The surface covered by the binder is a loop running from Gly11 to Gly17 of the target, together with the strand residues beside it and a stretch near Lys63 and Arg64. The target is DNA ligase from Vibrio, an enzyme that seals breaks in the DNA backbone, and the chain used here may be a single domain of it. This patch is chemically mixed. Glu12 and Glu14 make the loop acidic, Trp15 gives it a broad aromatic face, and Lys30, Arg43, Lys63 and Arg64 supply positive charge around it.

Target: MSQNQCPACHGELEWDGQYYCSECATHYRKVAYCPDCQTELERLQACGAVSYFCPQCSEQKSKRHPELRLVFQPVEDHLG

The binder was a nanobody, a single antibody domain that reaches its target mostly through three loops, CDR1 to CDR3. Residues are numbered sequentially along each chain as shown, not by an antibody scheme.

Starting binder: EVQLVESGGGLVQAGGSLRLSCVASGIPISHDMMAWYRQPPGNERDWVATIGTSTIRYADSVKGRFTVSRDNAKNTLYLQMNSLEPEDTATYYCWDENDEIWGQGTLVTVSS

The two are predicted to dock like this:
């Protein structure tokens, strides 16, 4: 079903505390968009679990919704 | 309901070994990206190791000493910890990326 793929090279994203593509040397964040209205979903954390909430629709959306759109966006590295 | 339960923690002498288990219920974990984290006393949770579909990564501080693995028949994630040091003392948590859930943690104490 879902496979975390690098948006640039389509390889498997890894995890080192953030999503990471070793081929592209780039970290990513996962952003979810509402299947009904395309508003960015909020992540609500409770009891050791995360649920998705659409502020426009004012309701939770299933993480398994077939039209849920997941996008991986680059996270800029800082000088370190 | 999806739930992760860690076990296998305890008191061990420096140089010793422990194997931690994380048993998942409510979903199969064979296709999930999963990770181990640890929280030393008085500190934030630190990433330790990750197992994905085809990739495995380790934090530099544990590389060569810890091995993450998965047993699909038992729906269980493992962390084999060898050559333990007092700095490895922490509560160890498993994390499932697909459902973004944490276990309750299991305490590992390494005495010198």
């Amino acid at each position: 079903m879902s496979q975390n793929q690098c948006p640039a090279c389509h390889g498997e994203l890894e995890w080192d505390g953030q999503y990471y593509c070793s081929e592209c040397a780039t970290h990513y964040r996962k952003v979810a968009y509402c299947p009904d209205c395309q508003t960015e979903l909020e992540r609500l954390q409770a009891c050791g679990a995360v649920s998705y909430f659409c502020p426009q629709c004012s309701e939770q959306k299933s993480k398994r919704h077939p039209e849920l759109r997941l996008v991986f966006q680059p996270v800029e590295d800082h000088l370190g | 309901e999806v739930q992760l339960v860690e076990s296998g923690g305890g008191l061990v002498q420096a140089g010793g070994s422990l194997r931690l288990s994380c048993v998942a219920s409510g979903i199969p974990i064979s296709h999930d990206m999963m990770a181990w984290y640890r929280q030393p006393p008085g500190n934030e949770r630190d990433w330790v190791a990750t197992i994905g579909t085809s990739t495995i990564r380790y934090a530099d501080s544990v590389k060569g000493r810890f091995t993450v693995s998965r047993d699909n028949a038992k729906n269980t994630l493992y962390l084999q910890m060898n050559s333990l040091e007092p700095e490895d003392t922490a509560t160890y948590y498993c994390w499932d990326e697909n459902d973004e859930i944490w276990g309750q943690g299991t305490l590992v104490t390494v005495s010198s």

In the starting model, the binder's Met33 (CDR1), Trp47 (framework), Thr50 (CDR2) and Trp95 (CDR3) gathered around the target's Trp15. Arg57 in CDR2 paired with the target's Glu14, while Glu97, Asp99 and Glu100 in CDR3 faced its basic residues. Both the structures and the verdicts on binding described here are computed predictions; none was measured in a laboratory.

The first mutant carried M33R in CDR1 with T50Q and T53K in CDR2. In the template, Met33 packed against the target's Glu14, Trp15 and Tyr19, Thr50 packed on Trp15 and hydrogen-bonded to its backbone, and the backbone of Thr53 hydrogen-bonded to Glu12. Together the substitutions were predicted to impair binding greatly, so the template was kept. The model no longer placed the binder reliably, leaving no new contacts to interpret. Long polar side chains may have suited the surface around Trp15 poorly, but the three effects cannot be separated.

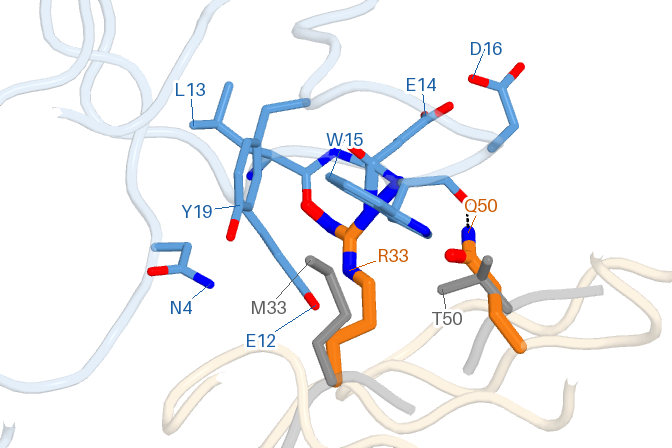
Close-up of M33R and T50Q near the target's Glu14, Trp15 and Tyr19, with the old side chains in gray, the new ones in orange and the target's residues in blue. Here and below, any dashes link polar atoms that lie close in one sampled model; the text goes by what most predictions agree on, which may be fewer bonds.

The second mutant changed three CDR2 residues: T50F, T53P and T55R. Thr50 and Thr53 had the contacts just described, and Thr55 packed on the target's Glu14. This combination was predicted to improve binding and became the new template. Phe50 packed on the target's Glu14 and Trp15, Pro53 packed on Glu12, and Arg55 formed a salt bridge with Glu14 and a hydrogen bond with Ser22. Aromatic packing and a positive charge beside acidic residues probably helped, even though Glu100 of the binder lost several contacts, among them its salt bridge with the target's Lys30.

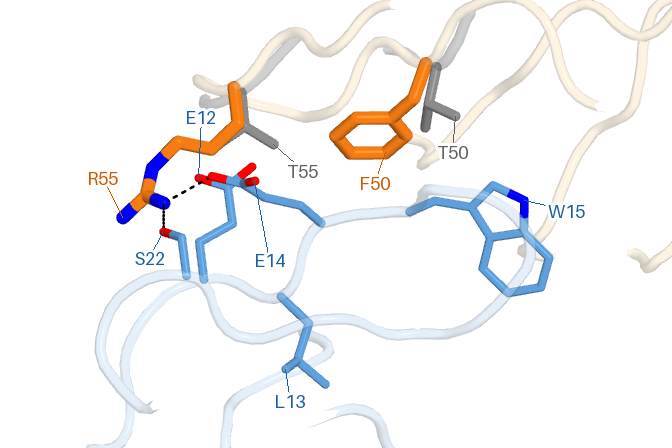
Close-up of T55R and T50F with the target's Glu12, Glu14, Trp15 and Ser22.

Next came S54N and R55T in CDR2 with D99Q in CDR3. Ser54 hydrogen-bonded to the target's Glu12 through both backbone and side chain. Arg55 held Glu12, Glu14 and Ser22, and Asp99 paired with Arg64 and hydrogen-bonded to Lys63 through its backbone. The mutant was predicted to bind far more weakly, and the template stood. Asn54 reproduced the serine's bonds, Thr55 kept only a hydrogen bond to Glu12 and packing on Glu14, and Gln99 hydrogen-bonded to Arg64. Two neutral side chains had replaced charged ones, each costing a salt bridge, which is a plausible reason for the loss.

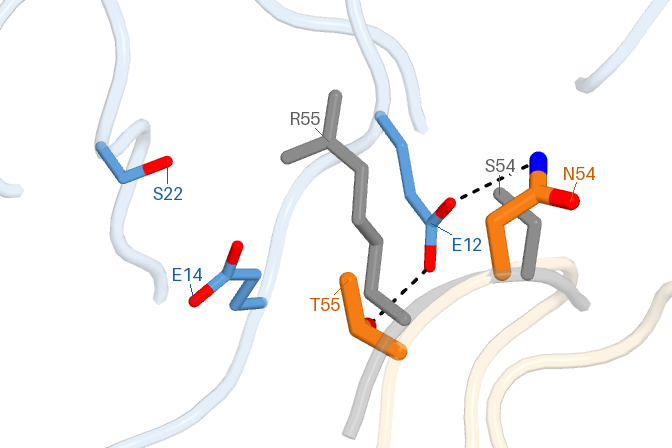
Close-up of R55T and S54N beside the target's Glu12, Glu14 and Ser22.

Another mutant combined M33H and A35Y in CDR1 with I101S in CDR3. Met33 now packed on the target's Asn4 as well as Glu14, Trp15 and Tyr19, whereas Ala35 only grazed Trp15 and Ile101 only grazed Gly48. Binding was predicted to be severely impaired, and the template did not change. With no dependable placement of the binder, the contacts could not show which substitution mattered. One possibility is that tyrosine, much larger than alanine, did not fit at position 35.

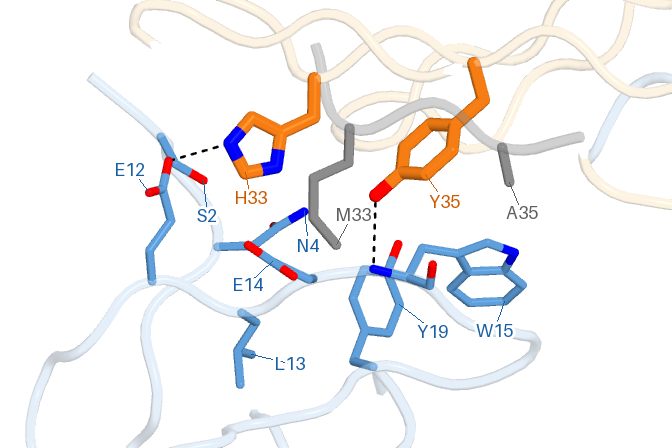
Close-up of M33H and A35Y near the target's Asn4, Glu14, Trp15 and Tyr19.

F50K and R55K in CDR2 were then combined with E97N in CDR3. Phe50 packed on the target's Glu14 and Trp15, and Arg55 held Glu12, Glu14 and Ser22. Glu97 packed on Tyr19, hydrogen-bonded to Asn4 and Tyr19, and formed a salt bridge with Lys30. The prediction was a large impairment, so these substitutions were dropped. The binder again had no trustworthy position in the model. R55K preserved a positive charge, so the loss of the aromatic ring at 50 or of the negative charge at 97 may have weighed more.

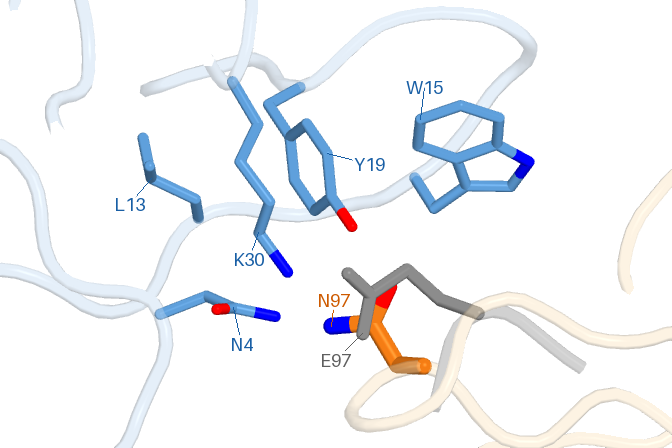
Close-up of E97N with the target's Asn4, Tyr19 and Lys30.

G52N was tested alone. Gly52, in CDR2, merely brushed the target's Glu12. The substitution was predicted to impair binding, and the template remained in place. Asn52 did gain contacts, packing on Glu12 and hydrogen-bonding to the backbone of the target's Leu13. Meanwhile Met33 of the binder lost its packing on Asn4 and Tyr19, and Ser54 lost its backbone hydrogen bond to Glu12. The added side chain probably displaced neighbors whose contacts were worth more.

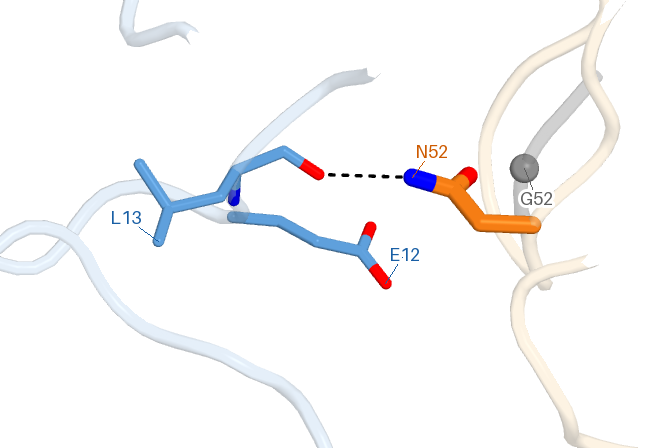
Close-up of G52N with the target's Glu12 and Leu13.

E97N returned as a single substitution, replacing the CDR3 glutamate that engaged the target's Asn4, Tyr19 and Lys30. By itself it was predicted to impair binding, and the template was retained. Asn97 packed on Trp15 and Tyr19 and hydrogen-bonded to Tyr19, but it had no salt bridge with Lys30. The binder's Glu100 took up that pairing, while its Trp95 lost its packing on the target's Trp15. Losing the negative charge at 97 probably contributed, without necessarily being the whole story.

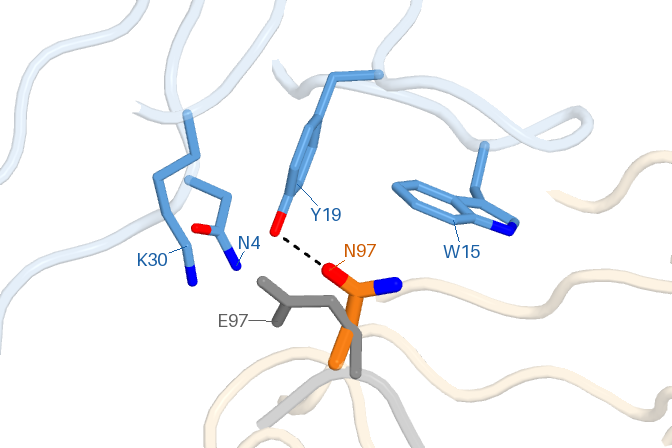
Close-up of E97N with the target's Asn4, Trp15, Tyr19 and Lys30.

E97D tested the same position with the charge preserved on a shorter side chain. The glutamate's contacts were those just given. This mutant, too, was predicted to bind less well than the template, which was kept. Asp97 retained every one of those contacts and added a backbone hydrogen bond to Lys30, and Glu100 regained several of its own. However, Trp95 of the binder again lost its packing on the target's Trp15. Charge alone was therefore not enough, and the shorter side chain may have altered how CDR3 settled.

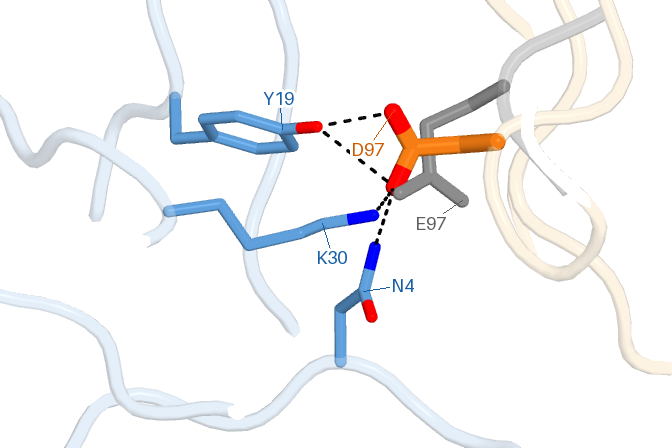
Close-up of E97D with the target's Asn4, Tyr19 and Lys30.

N98I changed the neighboring CDR3 residue, an asparagine with no steady contact to the target. The substitution was predicted to improve binding, and it was carried forward into a new template. Ile98 packed on the target's Arg64, and its backbone hydrogen-bonded to Lys63. Elsewhere in the binder, Asp32 and Asp96 formed salt bridges with Arg64, and Glu100 packed on Lys63. A larger, nonpolar side chain probably gave this edge of the interface packing that asparagine had not supplied.

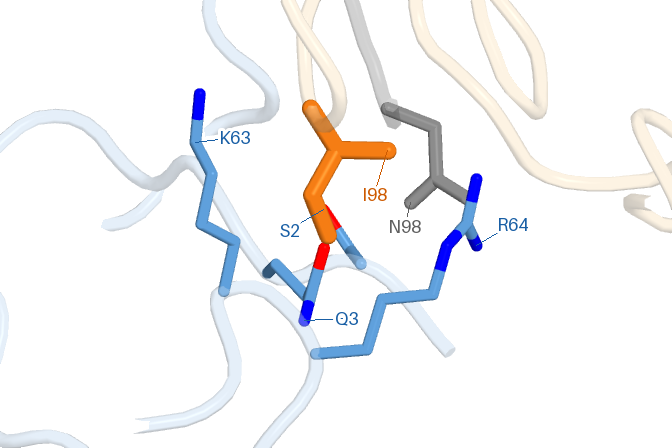
Close-up of N98I with the target's Lys63 and Arg64.

On this template, M33H in CDR1 was joined by F50T and R55S in CDR2. Met33 packed on the target's Asn4, Leu13, Glu14, Trp15 and Tyr19, and Phe50 on Glu14 and Trp15. Arg55 packed on Glu12 and Glu14, paired with Glu14 and Glu23, and hydrogen-bonded to Ser22. The combination was predicted to impair binding strongly and was not carried forward. His33 turned to Glu12 and Leu13, Thr50 packed on Trp15 and hydrogen-bonded to its backbone, and Ser55 kept only a hydrogen bond to Glu12 and packing on Glu14. The mutant had given up both an aromatic ring and a positive charge, a likely though unseparated cause.

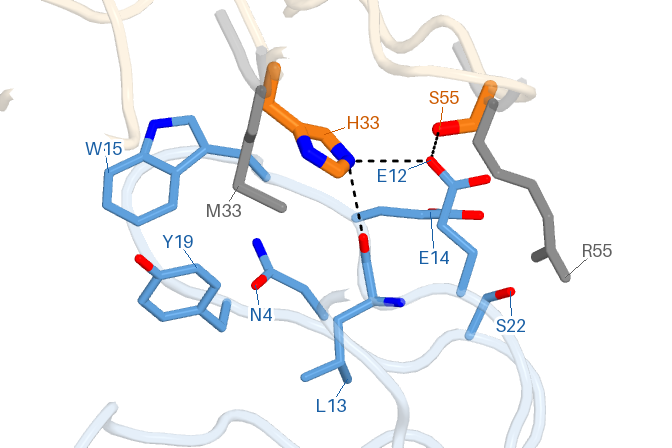
Close-up of M33H and R55S with the target's Glu12, Leu13, Glu14, Trp15 and Ser22.

P53R and S54H in CDR2 were paired with I98E in CDR3. Pro53 packed on the target's Glu12, Ser54 hydrogen-bonded to Glu12 through backbone and side chain, and Ile98 lay against Arg64 with its backbone bonded to Lys63. The mutant was predicted to impair binding, leaving the template as it was. Arg53 and His54 each reached Glu12 only through a backbone hydrogen bond. Glu98 merely grazed Ser2, and the binder's Asp32 and Asp96 lost their salt bridges with Arg64. Losing the nonpolar packing at 98 may have mattered, since the new negative charge found no basic partner in the model.

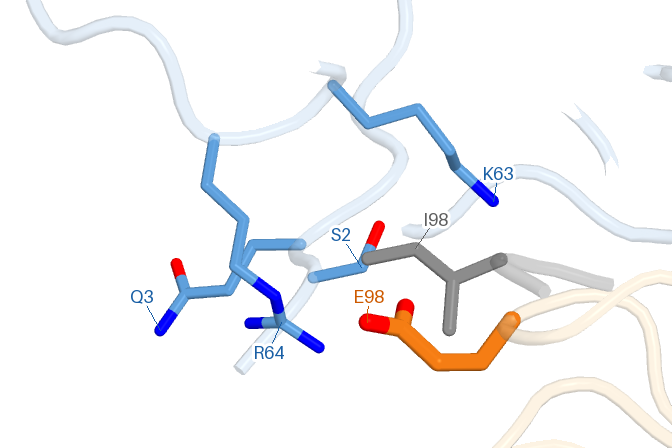
Close-up of I98E with the target's Ser2, Lys63 and Arg64.

W95R replaced the CDR3 tryptophan that packed on the target's Trp15. This single substitution was predicted to impair binding drastically, and the template was retained. No reliable arrangement of the two proteins remained to be examined. The natural inference is that the flexible, charged arginine could not replace the packing of one large aromatic side chain on another.

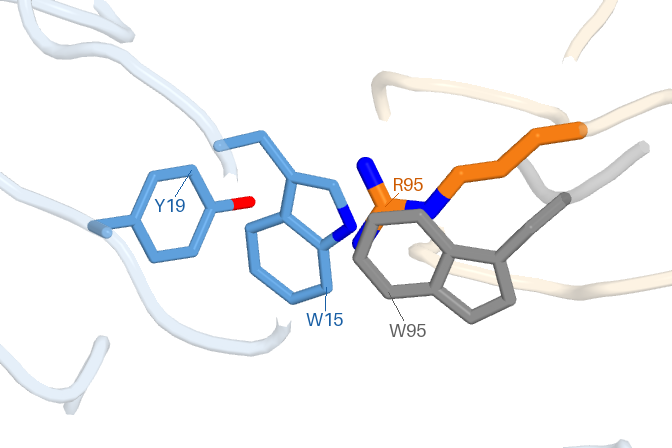
Close-up of W95R with the target's Trp15 and Tyr19.

E97D was then tried again, now with Ile98 beside it. As before, Glu97 in CDR3 touched the target's Asn4 and Tyr19 and paired with Lys30. In this setting the substitution was predicted to impair binding greatly, and the template held. Asp97 kept all of the glutamate's own contacts. What disappeared lay elsewhere: the backbone hydrogen bonds from the binder's Arg55 to Glu12 and from its Ile98 to Lys63, and the packing of its Glu100 on Lys63. The shorter acid may have disturbed its neighbors, but the contacts do not fully explain so large a drop.

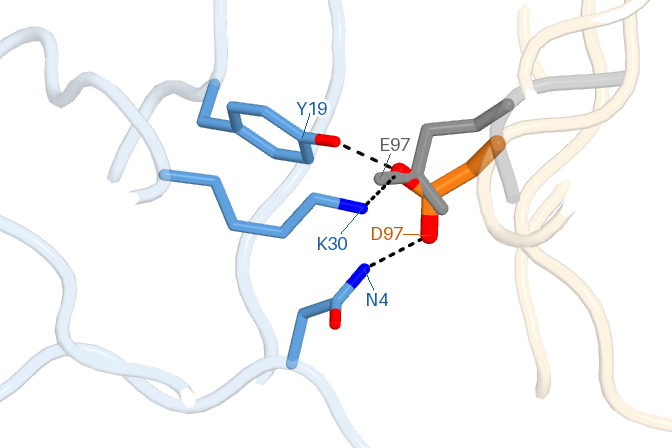
Close-up of E97D, in the template carrying Ile98, with the target's Asn4, Tyr19 and Lys30.

I27L was a conservative substitution in CDR1, where Ile27 lightly touched the target's Arg64. Predicted binding was essentially unchanged, and the template was left alone. Leu27 packed more fully on Arg64, with no apparent benefit. The two side chains are similar in size and both nonpolar, so a neutral result is unsurprising.

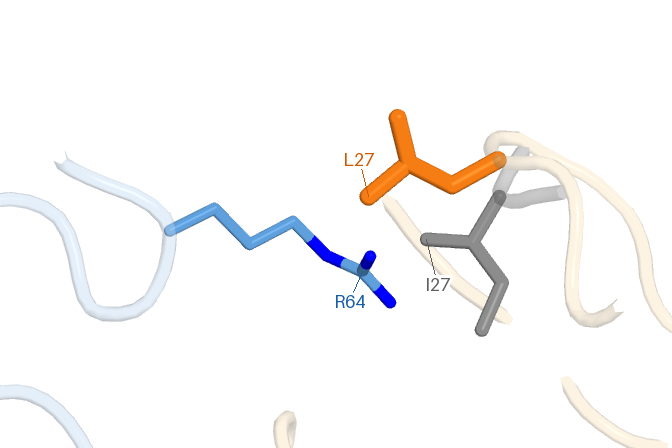
Close-up of I27L with the target's Arg64.

P28T in CDR1 was combined with S54F and R57N in CDR2. Pro28 had no steady contact with the target, Ser54 hydrogen-bonded to Glu12 through backbone and side chain, and Arg57 packed on Glu14 and Tyr20 and paired with Glu14. The mutant was predicted to improve binding and became the template. Thr28 just reached Arg64, Phe54 kept only the backbone hydrogen bond to Glu12, and Asn57 hydrogen-bonded to Glu14. Trp47 of the binder also gained a hydrogen bond to the backbone of the target's Trp15. On balance more contacts were lost than gained, so the contacts do not explain the improvement, and no one substitution can be credited.

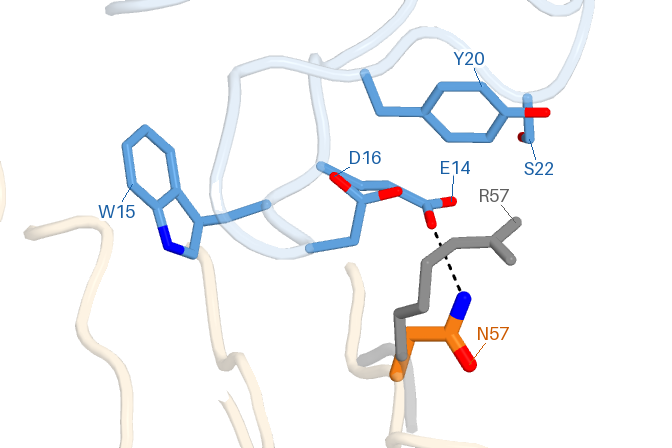
Close-up of R57N with the target's Glu14, Trp15 and Tyr20.

F54L and R55E in CDR2 were then joined with D99P in CDR3. Phe54 made its backbone hydrogen bond to the target's Glu12, Arg55 held Glu12, Glu14 and Ser22, and Asp99 formed a salt bridge with Arg64. The result was a large predicted impairment, and the template was unchanged. The model offered no dependable pose. R55E put a negative charge where the arginine had faced the acidic Glu12 and Glu14, so repulsion is a reasonable suspect, though the other two substitutions may have contributed.

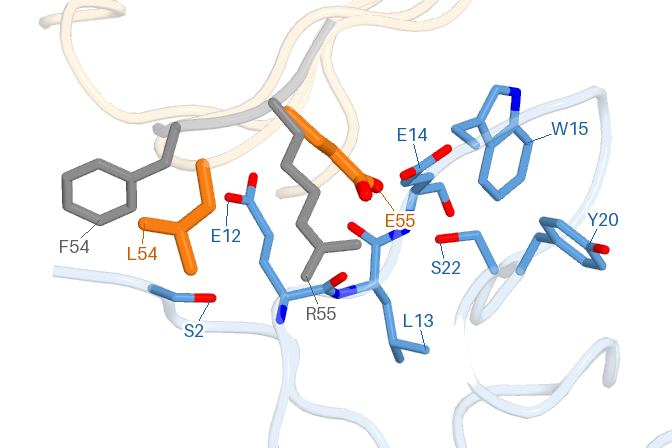
Close-up of R55E and F54L, laid onto the earlier design's pose, with the target's Glu12, Glu14 and Ser22.

I27S and M33I in CDR1 were tested with R55T in CDR2. Ile27 packed on the target's Arg64, Met33 on Glu14, Trp15 and Tyr19, and Arg55 on Glu12 and Glu14, with its salt bridge to Glu14 and hydrogen bond to Ser22. This mutant was predicted to bind far less well, so the template was kept. The binder's position could not be modelled with confidence. The missing positive charge at 55 is a likely contributor, but the two CDR1 substitutions cannot be cleared.

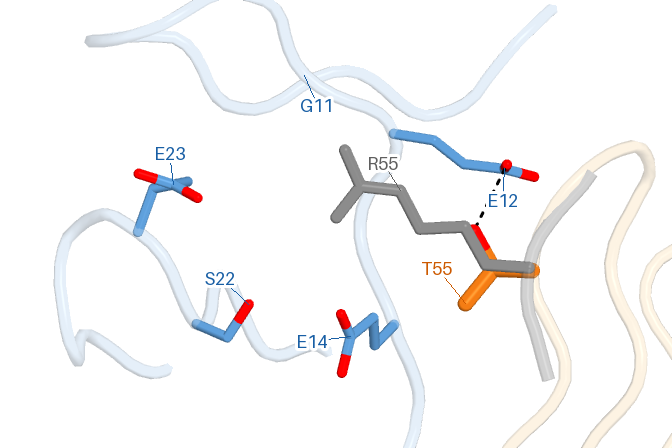
Close-up of R55T with the target's Glu12, Glu14, Ser22 and Glu23.

The best design overall was therefore the template that came out of P28T, S54F and R57N, which also carried T50F, T53P, T55R and N98I. It was predicted to bind far better than the starting nanobody.

Best design: EVQLVESGGGLVQAGGSLRLSCVASGITISHDMMAWYRQPPGNERDWVAFIGPFRINYADSVKGRFTVSRDNAKNTLYLQMNSLEPEDTATYYCWDEIDEIWGQGTLVTVSS

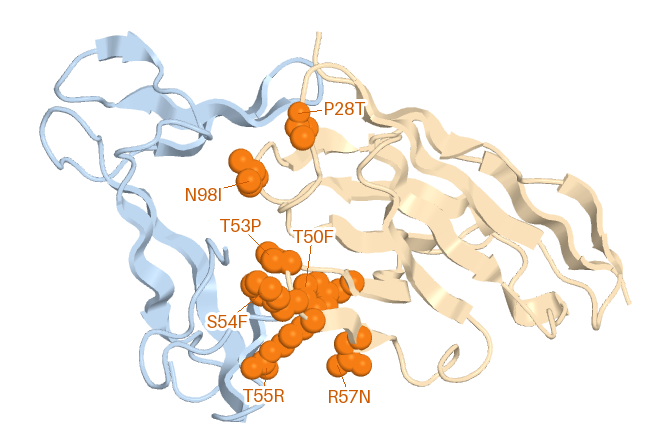
The whole final complex, with the target in pale blue, the binder in pale orange and the side chains that differ from the start shown as orange spheres.

The predictions favor a binder that surrounds the target's Trp15 with large nonpolar and aromatic side chains. Trp95 has the clearest support, because replacing it alone with arginine was ruinous. Phe50 and Met33 appear to belong to the same cluster, though every substitution at either position was made in company. At position 55 the predictions favor arginine facing Glu12 and Glu14: threonine, lysine, serine and glutamate all appeared in mutants that fared much worse, but never alone. In CDR3 they favor glutamate at 97, where both asparagine and the shorter aspartate were harmful on their own, and isoleucine at 98, which helped on its own beside Lys63 and Arg64. Asp99 looks worth keeping for its pairing with Arg64, with the caution that its replacements were always tested in groups. Position 27 accepts either isoleucine or leucine. The predictions advise against adding a side chain at Gly52, against acidic residues at 55, and against trading the aromatic packing around Trp15 for polar or charged groups. The benefit of Thr28, Phe54 and Asn57 is best treated as belonging to the set until each is tested alone.